# Side-chain preferences at an antibody–acetyltransferase interface

Target, an acetyltransferase: MKSTTPEQPILITDRLQLRPFRQTDAKRVQQLAGDQRIADVTLNIPYPYQNGMAEAWISSHEAYWRTQCAIIYAITQKQAPEEIIGAISLIDLTPLTAELGYWVGVQYWRQGFCTEADQTIINYGFNTLSLKRIYCHHLVRNPASERVMQKVGMRRISHKTSTICKNGQEEPVLHYEILNPG

Starting antibody Fv: VH: EVQLVESGGGVVQPGGSLRLSCAASGFTLKNSWMHWVRQAPGKGLEWVSVINWPLDSTYYADSVKGRFSISRDDSKNSLYLQMNSLRTEDTALYYCAKLPEYEDKDSDSPIDEKPVWGQGTTVTVSS VL: QSVLTQPPSASGTPGQRVTISCSGSSSNIGRHKVNWYQQLPGTAPKLLIYSNDERPSGVPDRFSGSKSGTSASLAISGLQSEDEADYYCAARDINYPHVFGGGTKLTVL

Computed backbone of the complex, before any changes:
């Protein structure tokens, strides 16, 4: 036997448990991510969120972890670890860099959950995966994401501007990065 | 100055074994995903295997799975490919390669990460 | 029987624009960035395009890449005789950490 990828670790914060998704999470993923307000402020979540999409997405996670292309976590609260409240991931993983992506169900907004989860996965990426840089982006019209980025120590990439076509309309996007302090 | 040098190729009969080595200089293999890629005479590139960092996960193409084993010796800054149960279709030039993506050039603090290929070592499997 | 499909050959005359396609699926090109390699006869492959459309230092700007859906394309404008080479697309796949296309032999007429 030559090599296997270790099991994806569970990450623990003050209030949260970040664990791999299970197929039993799929219905709740569709409920939470299917809210138009989530699709409206994110780049990659479809609207409408059709039946079968969550199951297909979750089924890809083991292969992404096994090939070290991405690390994808369900966000749960410690007191209710079977009930997800959102998702957080490091994607496009390379030996030195990864892209941060996350969402939290609308009823859980403005409770610091995004900041708490982001800090934890950034620390994991720097301290366990030895990444040197983590980056992300969000729509300009999503100022809550900007506040989260500031709180986790991300800096705007000053020379990068871009747009994305969203629902037939070009939308400006801001880009952020954080460097491993060492 | 960054360099990968493969060695250990040769002629072997079907069913035989061979161990390829790849010595790195000018950079540390530790922190890199290291690949073996082969090219049969007159054919295209075929990805063979990778060993990841830092988890040391290993992956193989279906054509070699169960017969080949990739490993890394950090103390010697070297990558290895143990090839067992060789077949005539394994005849190829074998490259050792570092195939990371470049850092985002748009970063305010870009990290320079360049791909590196060796010159290759030839493996001939014939009776 | 590559996971990524390229035409086996392409041709053009000096000064023309040539494109080389790379067809994949939602499990590779649809989700992952595409790299392109140039291989001159008797040499190791050279990275030509990374991250779909970025050029490494030293690669002329007449080489460009693009991606749409599950397909990628390499374009060579102002074709020159030294561009005669084999060209490969590459990407990650959900089941394989790295895959190459079958390669395209470009002939400059």
């Amino acid at each position: 036997m030559k090599s296997t990828t270790p099991e994806q670790p569970i990450l623990i914060t003050d209030r949260l448990q970040l664990r791999p998704f299970r197929q039993t999470d799929a219905k709740r993923v569709q409920q939470l991510a299917g809210d138009q307000r989530i699709a409206d402020v994110t780049l990659n979540i479809p609207y409408p969120y059709q039946n079968g999409m969550a199951e297909a997405w979750i089924s890809s996670h083991e292969a992404y972890w096994r090939t070290q292309c991405a690390i994808i976590y369900a966000i749960t609260q410690k007191q209710a670890p079977e009930e997800i409240i959102g998702a957080i991931s490091l994607i496009d993983l390379t030996p030195l860099t990864a892209e941060l992506g996350y969402w939290v169900g609308v009823q859980y907004w403005r409770q610091g959950f995004c900041t708490e989860a982001d800090q934890t996965i950034i620390n994991y990426g720097f301290n366990t995966l030895s990444l040197k840089r983590i980056y992300c982006h969000h729509l300009v019209r999503n100022p809550a994401s900007e506040r989260v980025m500031q709180k986790v120590g991300m800096r705007r990439i000053s020379h990068k501007t871009s747009t994305i076509c969203k629902n037939g309309q070009e939308e400006p996007v801001l880009h952020y990065e954080i460097l491993n302090p060492g | 100055e960054v360099q990968l040098v493969e060695s250990g190729g040769g002629v072997v009969q079907p069913g035989g074994s061979l161990r390829l080595s790849c010595a790195a200089s000018g950079f540390t293999l530790k922190n890199s995903w290291m690949h073996w890629v082969r090219q049969a005479p007159g054919k295209g590139l075929e990805w063979v295997s990778v060993i990841n960092w830092p988890l040391d996960s290993t992956y193989y193409a279906d054509s070699v799975k169960g017969r080949f084993s990739i490993s890394r010796d950090d103390s010697k800054n070297s990558l290895y490919l143990q090839m067992n149960s060789l077949r005539t279709e394994d005849t190829a030039l074998y490259y050792c390669a570092k195939l990371p993506e470049y850092e985002d050039k748009d970063s305010d603090s870009p990290i320079d990460e360049k791909p590196v290929w060796g010159q290759g070592t030839t493996v001939t499997v014939s009776s | 029987q590559s996971v990524l499909t390229q035409p086996p050959s392409a041709s053009g005359t000096p000064g023309q624009r040539v494109t080389i396609s790379c067809s994949g699926s939602s499990s590779n090109i649809g989700r992952h960035k595409v790299n392109w390699y140039q291989q001159l006869p008797g040499t190791a492959p050279k990275l030509l395009i990374y991250s779909n459309d970025e050029r490494p230092s030293g690669v002329p700007d007449r080489f460009s890449g693009s991606k749409s859906g599950t397909s990628a394309s390499l374009a060579i404008s102002g074709l020159q005789s030294e561009d005669e080479a084999d060209y490969y697309c590459a990407a990650r796949d959900i089941n394989y950490p790295h895959v190459f296309g079958g390669g395209t032999k470009l002939t400059v007429l």

The Fv lies across several parts of the target. CDR-H2 of the heavy chain (HC) meets the N-terminal segment and the helix ending at T67, which the light chain (LC) also touches. CDR-H3 runs past L96 to the strands bearing R133 and E177 and the loop from I157 to K160. Binder residues carry the prefix HC or LC and are numbered sequentially along each chain; unprefixed residues belong to the target.

All structures and changes in binding described here are computed, and none is measured. Each candidate is built on, and compared with, the best design so far, called the reference.

## The N-terminal segment and the L96 patch

Binding is evaluated for HC S57P, which is predicted to hurt it severely. The serine rests against T5, whereas the proline candidate has no reliable pose. Proline may distort CDR-H2 by restricting its backbone, but there are no contacts from which to confirm this.

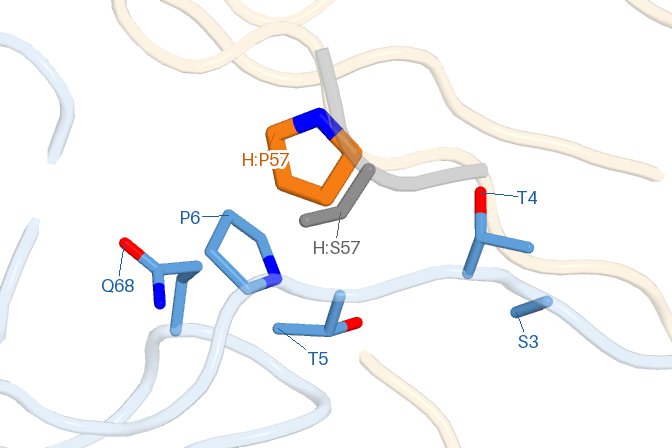
HC S57P beside target S3 to P6 and Q68, with the old side chain in gray, the new in orange and target residues in blue. Throughout, dashed lines are the polar contacts of just the one model drawn; the text goes by what most predictions agree on, which may be fewer bonds.

HC I111V, applied to the starting design, yields a binder predicted to be about equivalent. Valine keeps the isoleucine's contact with L96 and also touches T97 and R133, while HC Y59 loses hydrogen bonds to T5 and R66. Either branched aliphatic side chain seems adequate here, and the reference is unchanged.

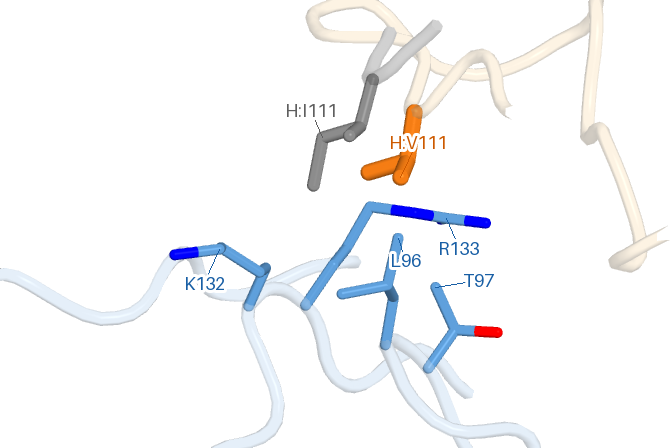
HC I111V with target L96, T97, K132 and R133.

Against the reference, HC Y102N gives stronger predicted binding. The tyrosine has no persistent target contact, but asparagine hydrogen-bonds to T94 and the L96 backbone and lies against L96. A short amide probably fits the polar groups of this loop better than a bulky ring. HC E103 and HC S107 also gain hydrogen bonds, to T97 and R133 respectively. This candidate becomes the reference.

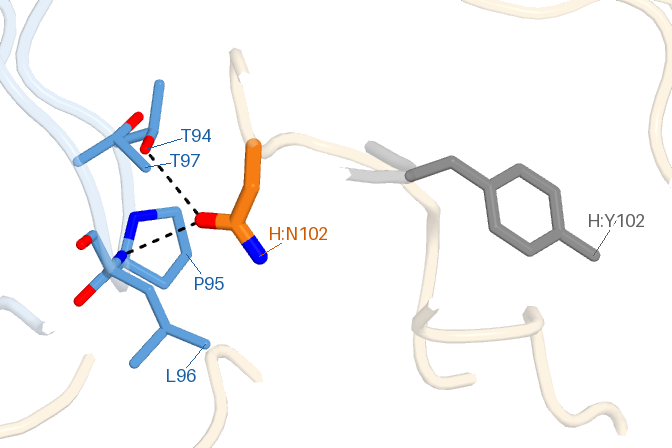
HC Y102N with target T94 to T97, the old binder superposed on the new pose.

## The charged surface and the helix end

The next candidate carries HC D108S and is predicted to bind more loosely than the reference. The aspartate sits near the similarly charged E177, but it also contacts I157 and hydrogen-bonds to the S158 backbone. Serine removes the repulsion and hydrogen-bonds to E177, yet gives up those loop contacts, and HC N102 loses its hydrogen bonds. The aspartate's fit apparently outweighs its electrostatic cost.

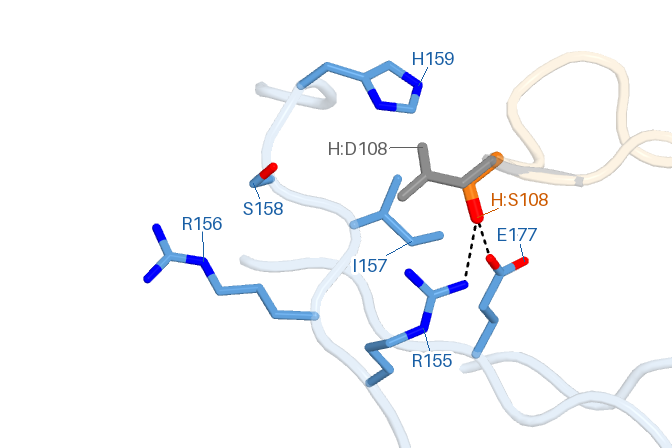
HC D108S with target R155 to H159 and E177.

With HC Y59H in place, the binder is expected to bind better. Like tyrosine, histidine contacts R66 and hydrogen-bonds to its backbone. In this model it gives up T5 and T67 and lies against S3, while HC W33 gains contact with T94 and LC I94 with S60. The smaller polar ring may let neighbouring loops settle, although the local contacts alone do not explain the gain. The substitution is carried forward.

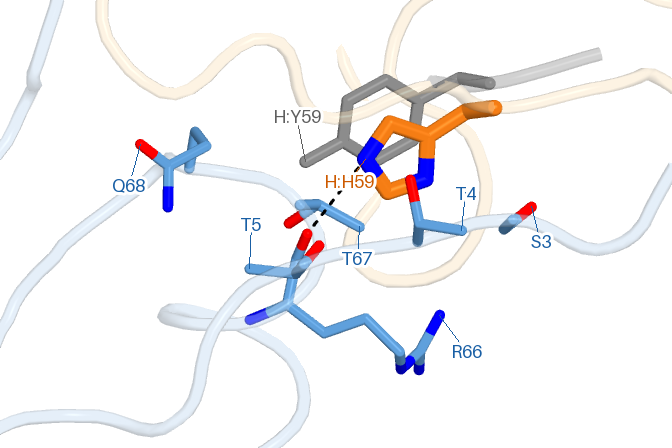
HC Y59H with target S3 to T5 and R66 to Q68.

The model suggests that HC D104L leaves affinity lower than before. Aspartate forms a salt bridge with R133, whereas leucine finds no lasting partner, and the bridge from HC D106 to K160 also disappears. This basic patch appears to favor a carboxylate over a hydrocarbon, so the aspartate stays.

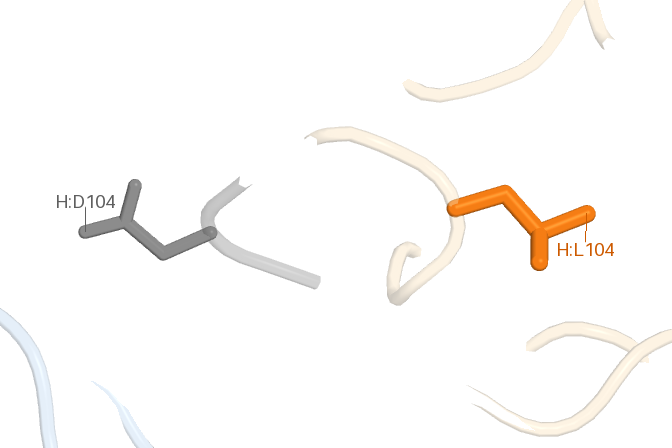
HC D104L, the old binder superposed on the new pose, with no target residue near enough to draw.

Evaluation of LC D93N predicts a large loss of binding. The aspartate only grazes T67, and asparagine makes no stable contact. Elsewhere HC L55 loses P6 and HC H59 gains T67, changes too small to account for the result. The charge may help to organize CDR-L3.

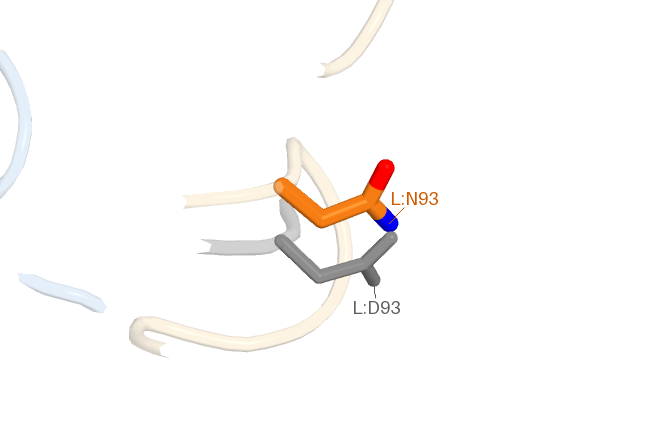
LC D93N, with no target residue near enough to draw.

HC D104L/S107E yields a binder predicted to be much looser. The leucine now touches Y135 but again lacks the R133 salt bridge. HC S107 hydrogen-bonds to R133 and E177, whereas glutamate merely brushes H159. Because HC D104L alone costs less, the glutamate probably adds to the loss, perhaps through its length and its repulsion from E177.

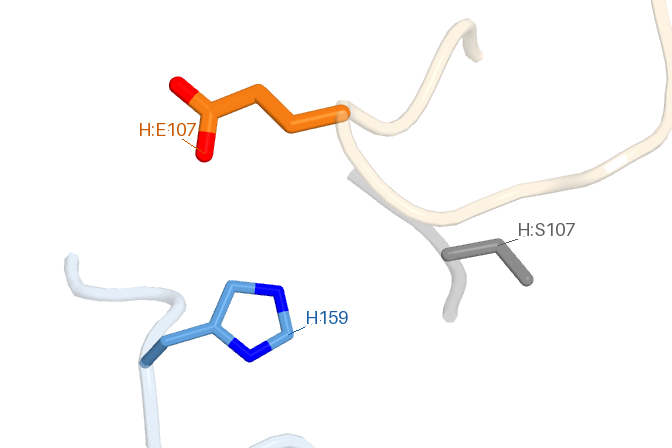
HC S107E with target H159, the old binder superposed on the new pose.

## The C69 region and the strand bearing E177

Compared with the reference, HC D56L/LC R92H is far weaker in predicted binding. Both residues at HC 56 make only marginal contact with T4. LC R92 hydrogen-bonds to the backbones of Q68 and L93 and lies against C69, while histidine retains just a faint contact with C69. The lost arginine contacts offer the more evident explanation, but neither substitution is tested alone.

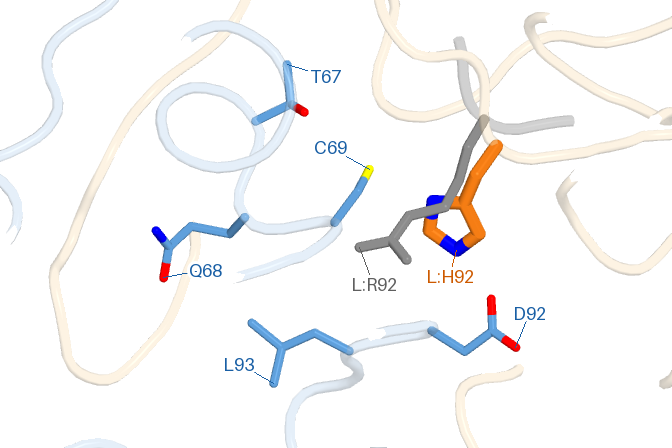
LC R92H with target T67 to C69, D92 and L93.

The candidate with HC L99Y/S109N is predicted to bind more tightly than the reference. Neither leucine nor tyrosine at HC 99 makes steady contact with the target. At HC 109, asparagine keeps the serine's contact with L179 and adds a hydrogen bond to E177, a natural partner for an amide donor. LC H32 also gains contact with C69. An indirect effect of the tyrosine remains possible, so credit belongs to the pair, which enters the reference.

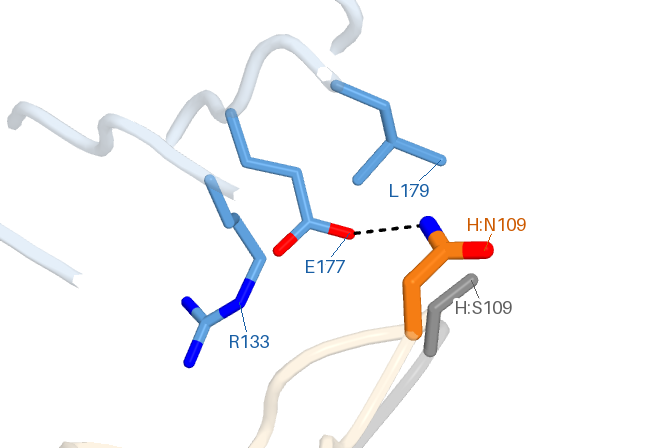
HC S109N with target R133, E177 and L179.

With LC R92K, the binder is expected to bind worse. Lysine preserves the charge and the hydrogen bond to the L93 backbone but loses Q68 and C69, and the salt bridge from HC D104 to R133 also goes. Charge alone seems insufficient, since the broad guanidinium group of arginine can span backbone carbonyls that a single amino group cannot.

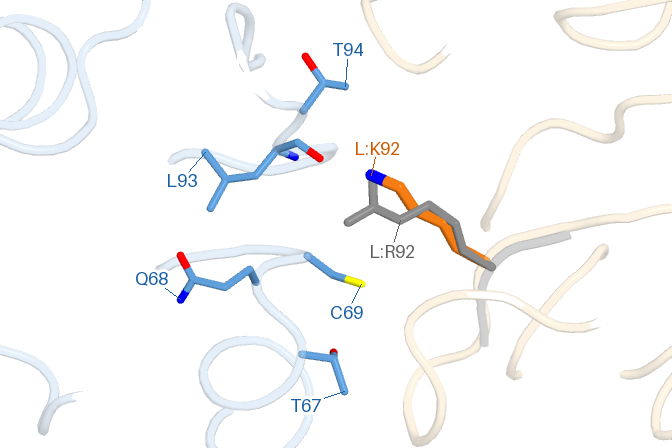
LC R92K with target T67 to C69, L93 and T94.

For LC R92Y, the model puts affinity far below that of the reference. No dependable pose emerges, so the new contacts are unknown. A rigid, neutral ring presumably cannot reproduce the arginine's bonds to Q68 and L93, in keeping with the lysine and histidine candidates.

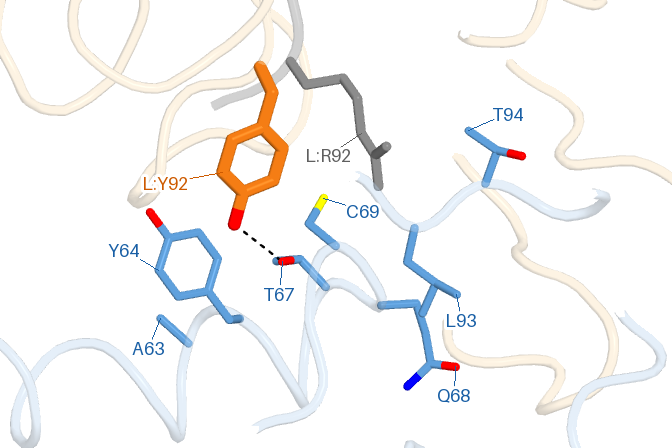
LC R92Y with target A63, Y64, T67 to C69, L93 and T94.

## The H159 loop, the helix face and CDR-H2

Binding is evaluated for HC S107N/D108E, which is predicted to weaken it greatly. Asparagine keeps the serine's contacts with R133 but not its bond to E177. Glutamate loses the aspartate's contact with I157 and its hydrogen bonds to H159 and E177, while remaining near the charge of E177. Both longer side chains may fit poorly, although their separate costs are unknown.

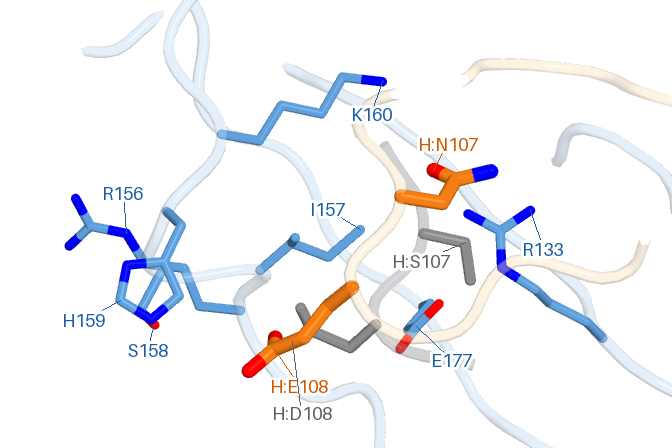
HC S107N/D108E with target R133, R156 to K160 and E177.

LC I94L yields a binder of about the same predicted strength, and the reference stands. Leucine loses the isoleucine's contact with S60 but still covers A63 and Y64 and keeps the main-chain hydrogen bond to T67. This helix face appears to accept either aliphatic shape.

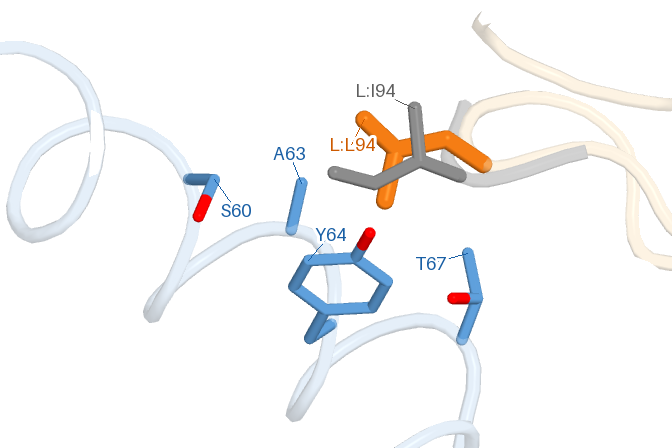
LC I94L with target S60, A63, Y64 and T67.

Relative to the reference, HC S57D/S107A is predicted to be far weaker. The serines contact T5 and the R133/E177 pair respectively, and the candidate has no trustworthy pose. Alanine lacks the hydroxyl needed for the latter bonds, and aspartate brings a charge beside T5. Either change could be responsible.

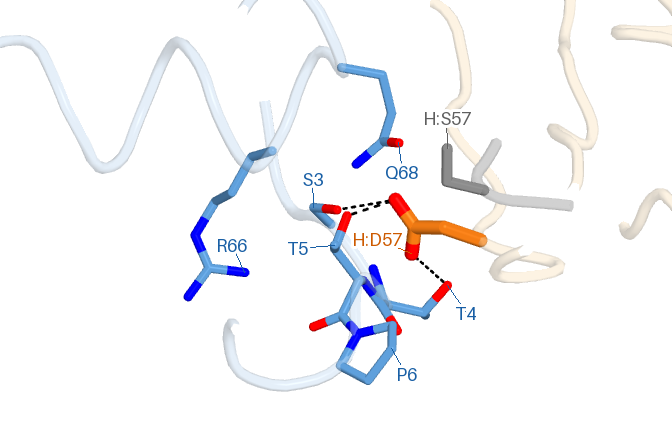
HC S57D with target S3 to P6, R66 and Q68.

The candidate bearing HC P54V/LC I94P is predicted to bind much more loosely. Valine keeps the contact of HC P54 with L129 but loses S130. Proline at LC 94 retains only Y64 and has no backbone NH to donate, consistent with the lost bond to T67. HC W53 gains contacts from L93 to P95 as HC W33 loses Q68, suggesting a rearrangement that cannot be assigned to either substitution alone.

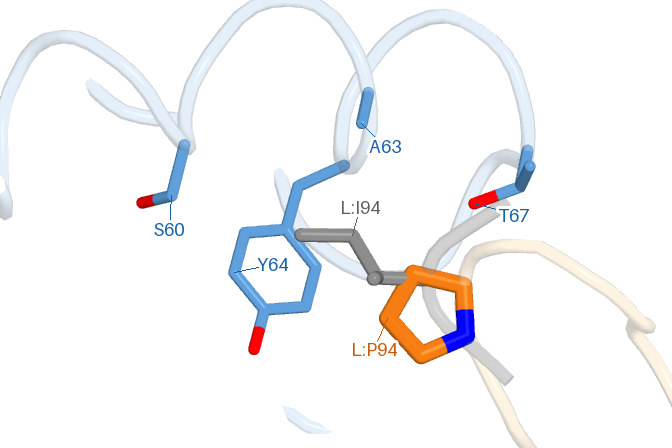
LC I94P with target S60, A63, Y64 and T67.

## What the predictions favor

The best design carries HC Y59H/L99Y/Y102N/S109N with an unchanged light chain. It has a confidently modelled interface and is predicted to bind far better than the starting Fv.

Final Fv: VH: EVQLVESGGGVVQPGGSLRLSCAASGFTLKNSWMHWVRQAPGKGLEWVSVINWPLDSTHYADSVKGRFSISRDDSKNSLYLQMNSLRTEDTALYYCAKYPENEDKDSDNPIDEKPVWGQGTTVTVSS VL: QSVLTQPPSASGTPGQRVTISCSGSSSNIGRHKVNWYQQLPGTAPKLLIYSNDERPSGVPDRFSGSKSGTSASLAISGLQSEDEADYYCAARDINYPHVFGGGTKLTVL

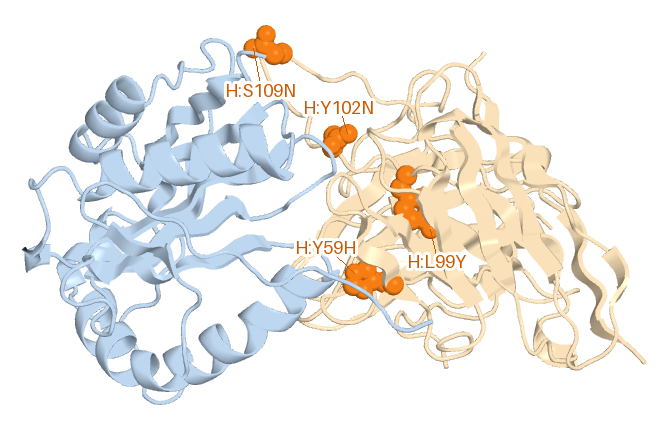
The final complex, with the target in pale blue, the binder in pale orange and the substituted side chains as orange spheres.

The predictions favor compact polar side chains in CDR-H3: asparagine at HC 102 for T94 and L96, aspartate at HC 104 for R133, serine at HC 107 between R133 and E177, and aspartate at HC 108 against the I157–H159 loop. Asparagine at HC 109 reaches E177, though it is supported only together with tyrosine at HC 99.

Around the helix and N-terminus, the models prefer histidine at HC 59, serine at HC 57, arginine at LC 92 to span the Q68 and L93 backbones, and aspartate at LC 93 for reasons the contacts leave open. Aliphatic residues suit HC 111 and LC 94, with some freedom of shape.

The predictions argue against proline at HC 57, replacing LC R92, and neutralizing the aspartates at HC 104, HC 108 or LC 93. On the less direct evidence of paired substitutions, they also disfavor longer side chains at HC 107 and HC 108 and proline at LC 94.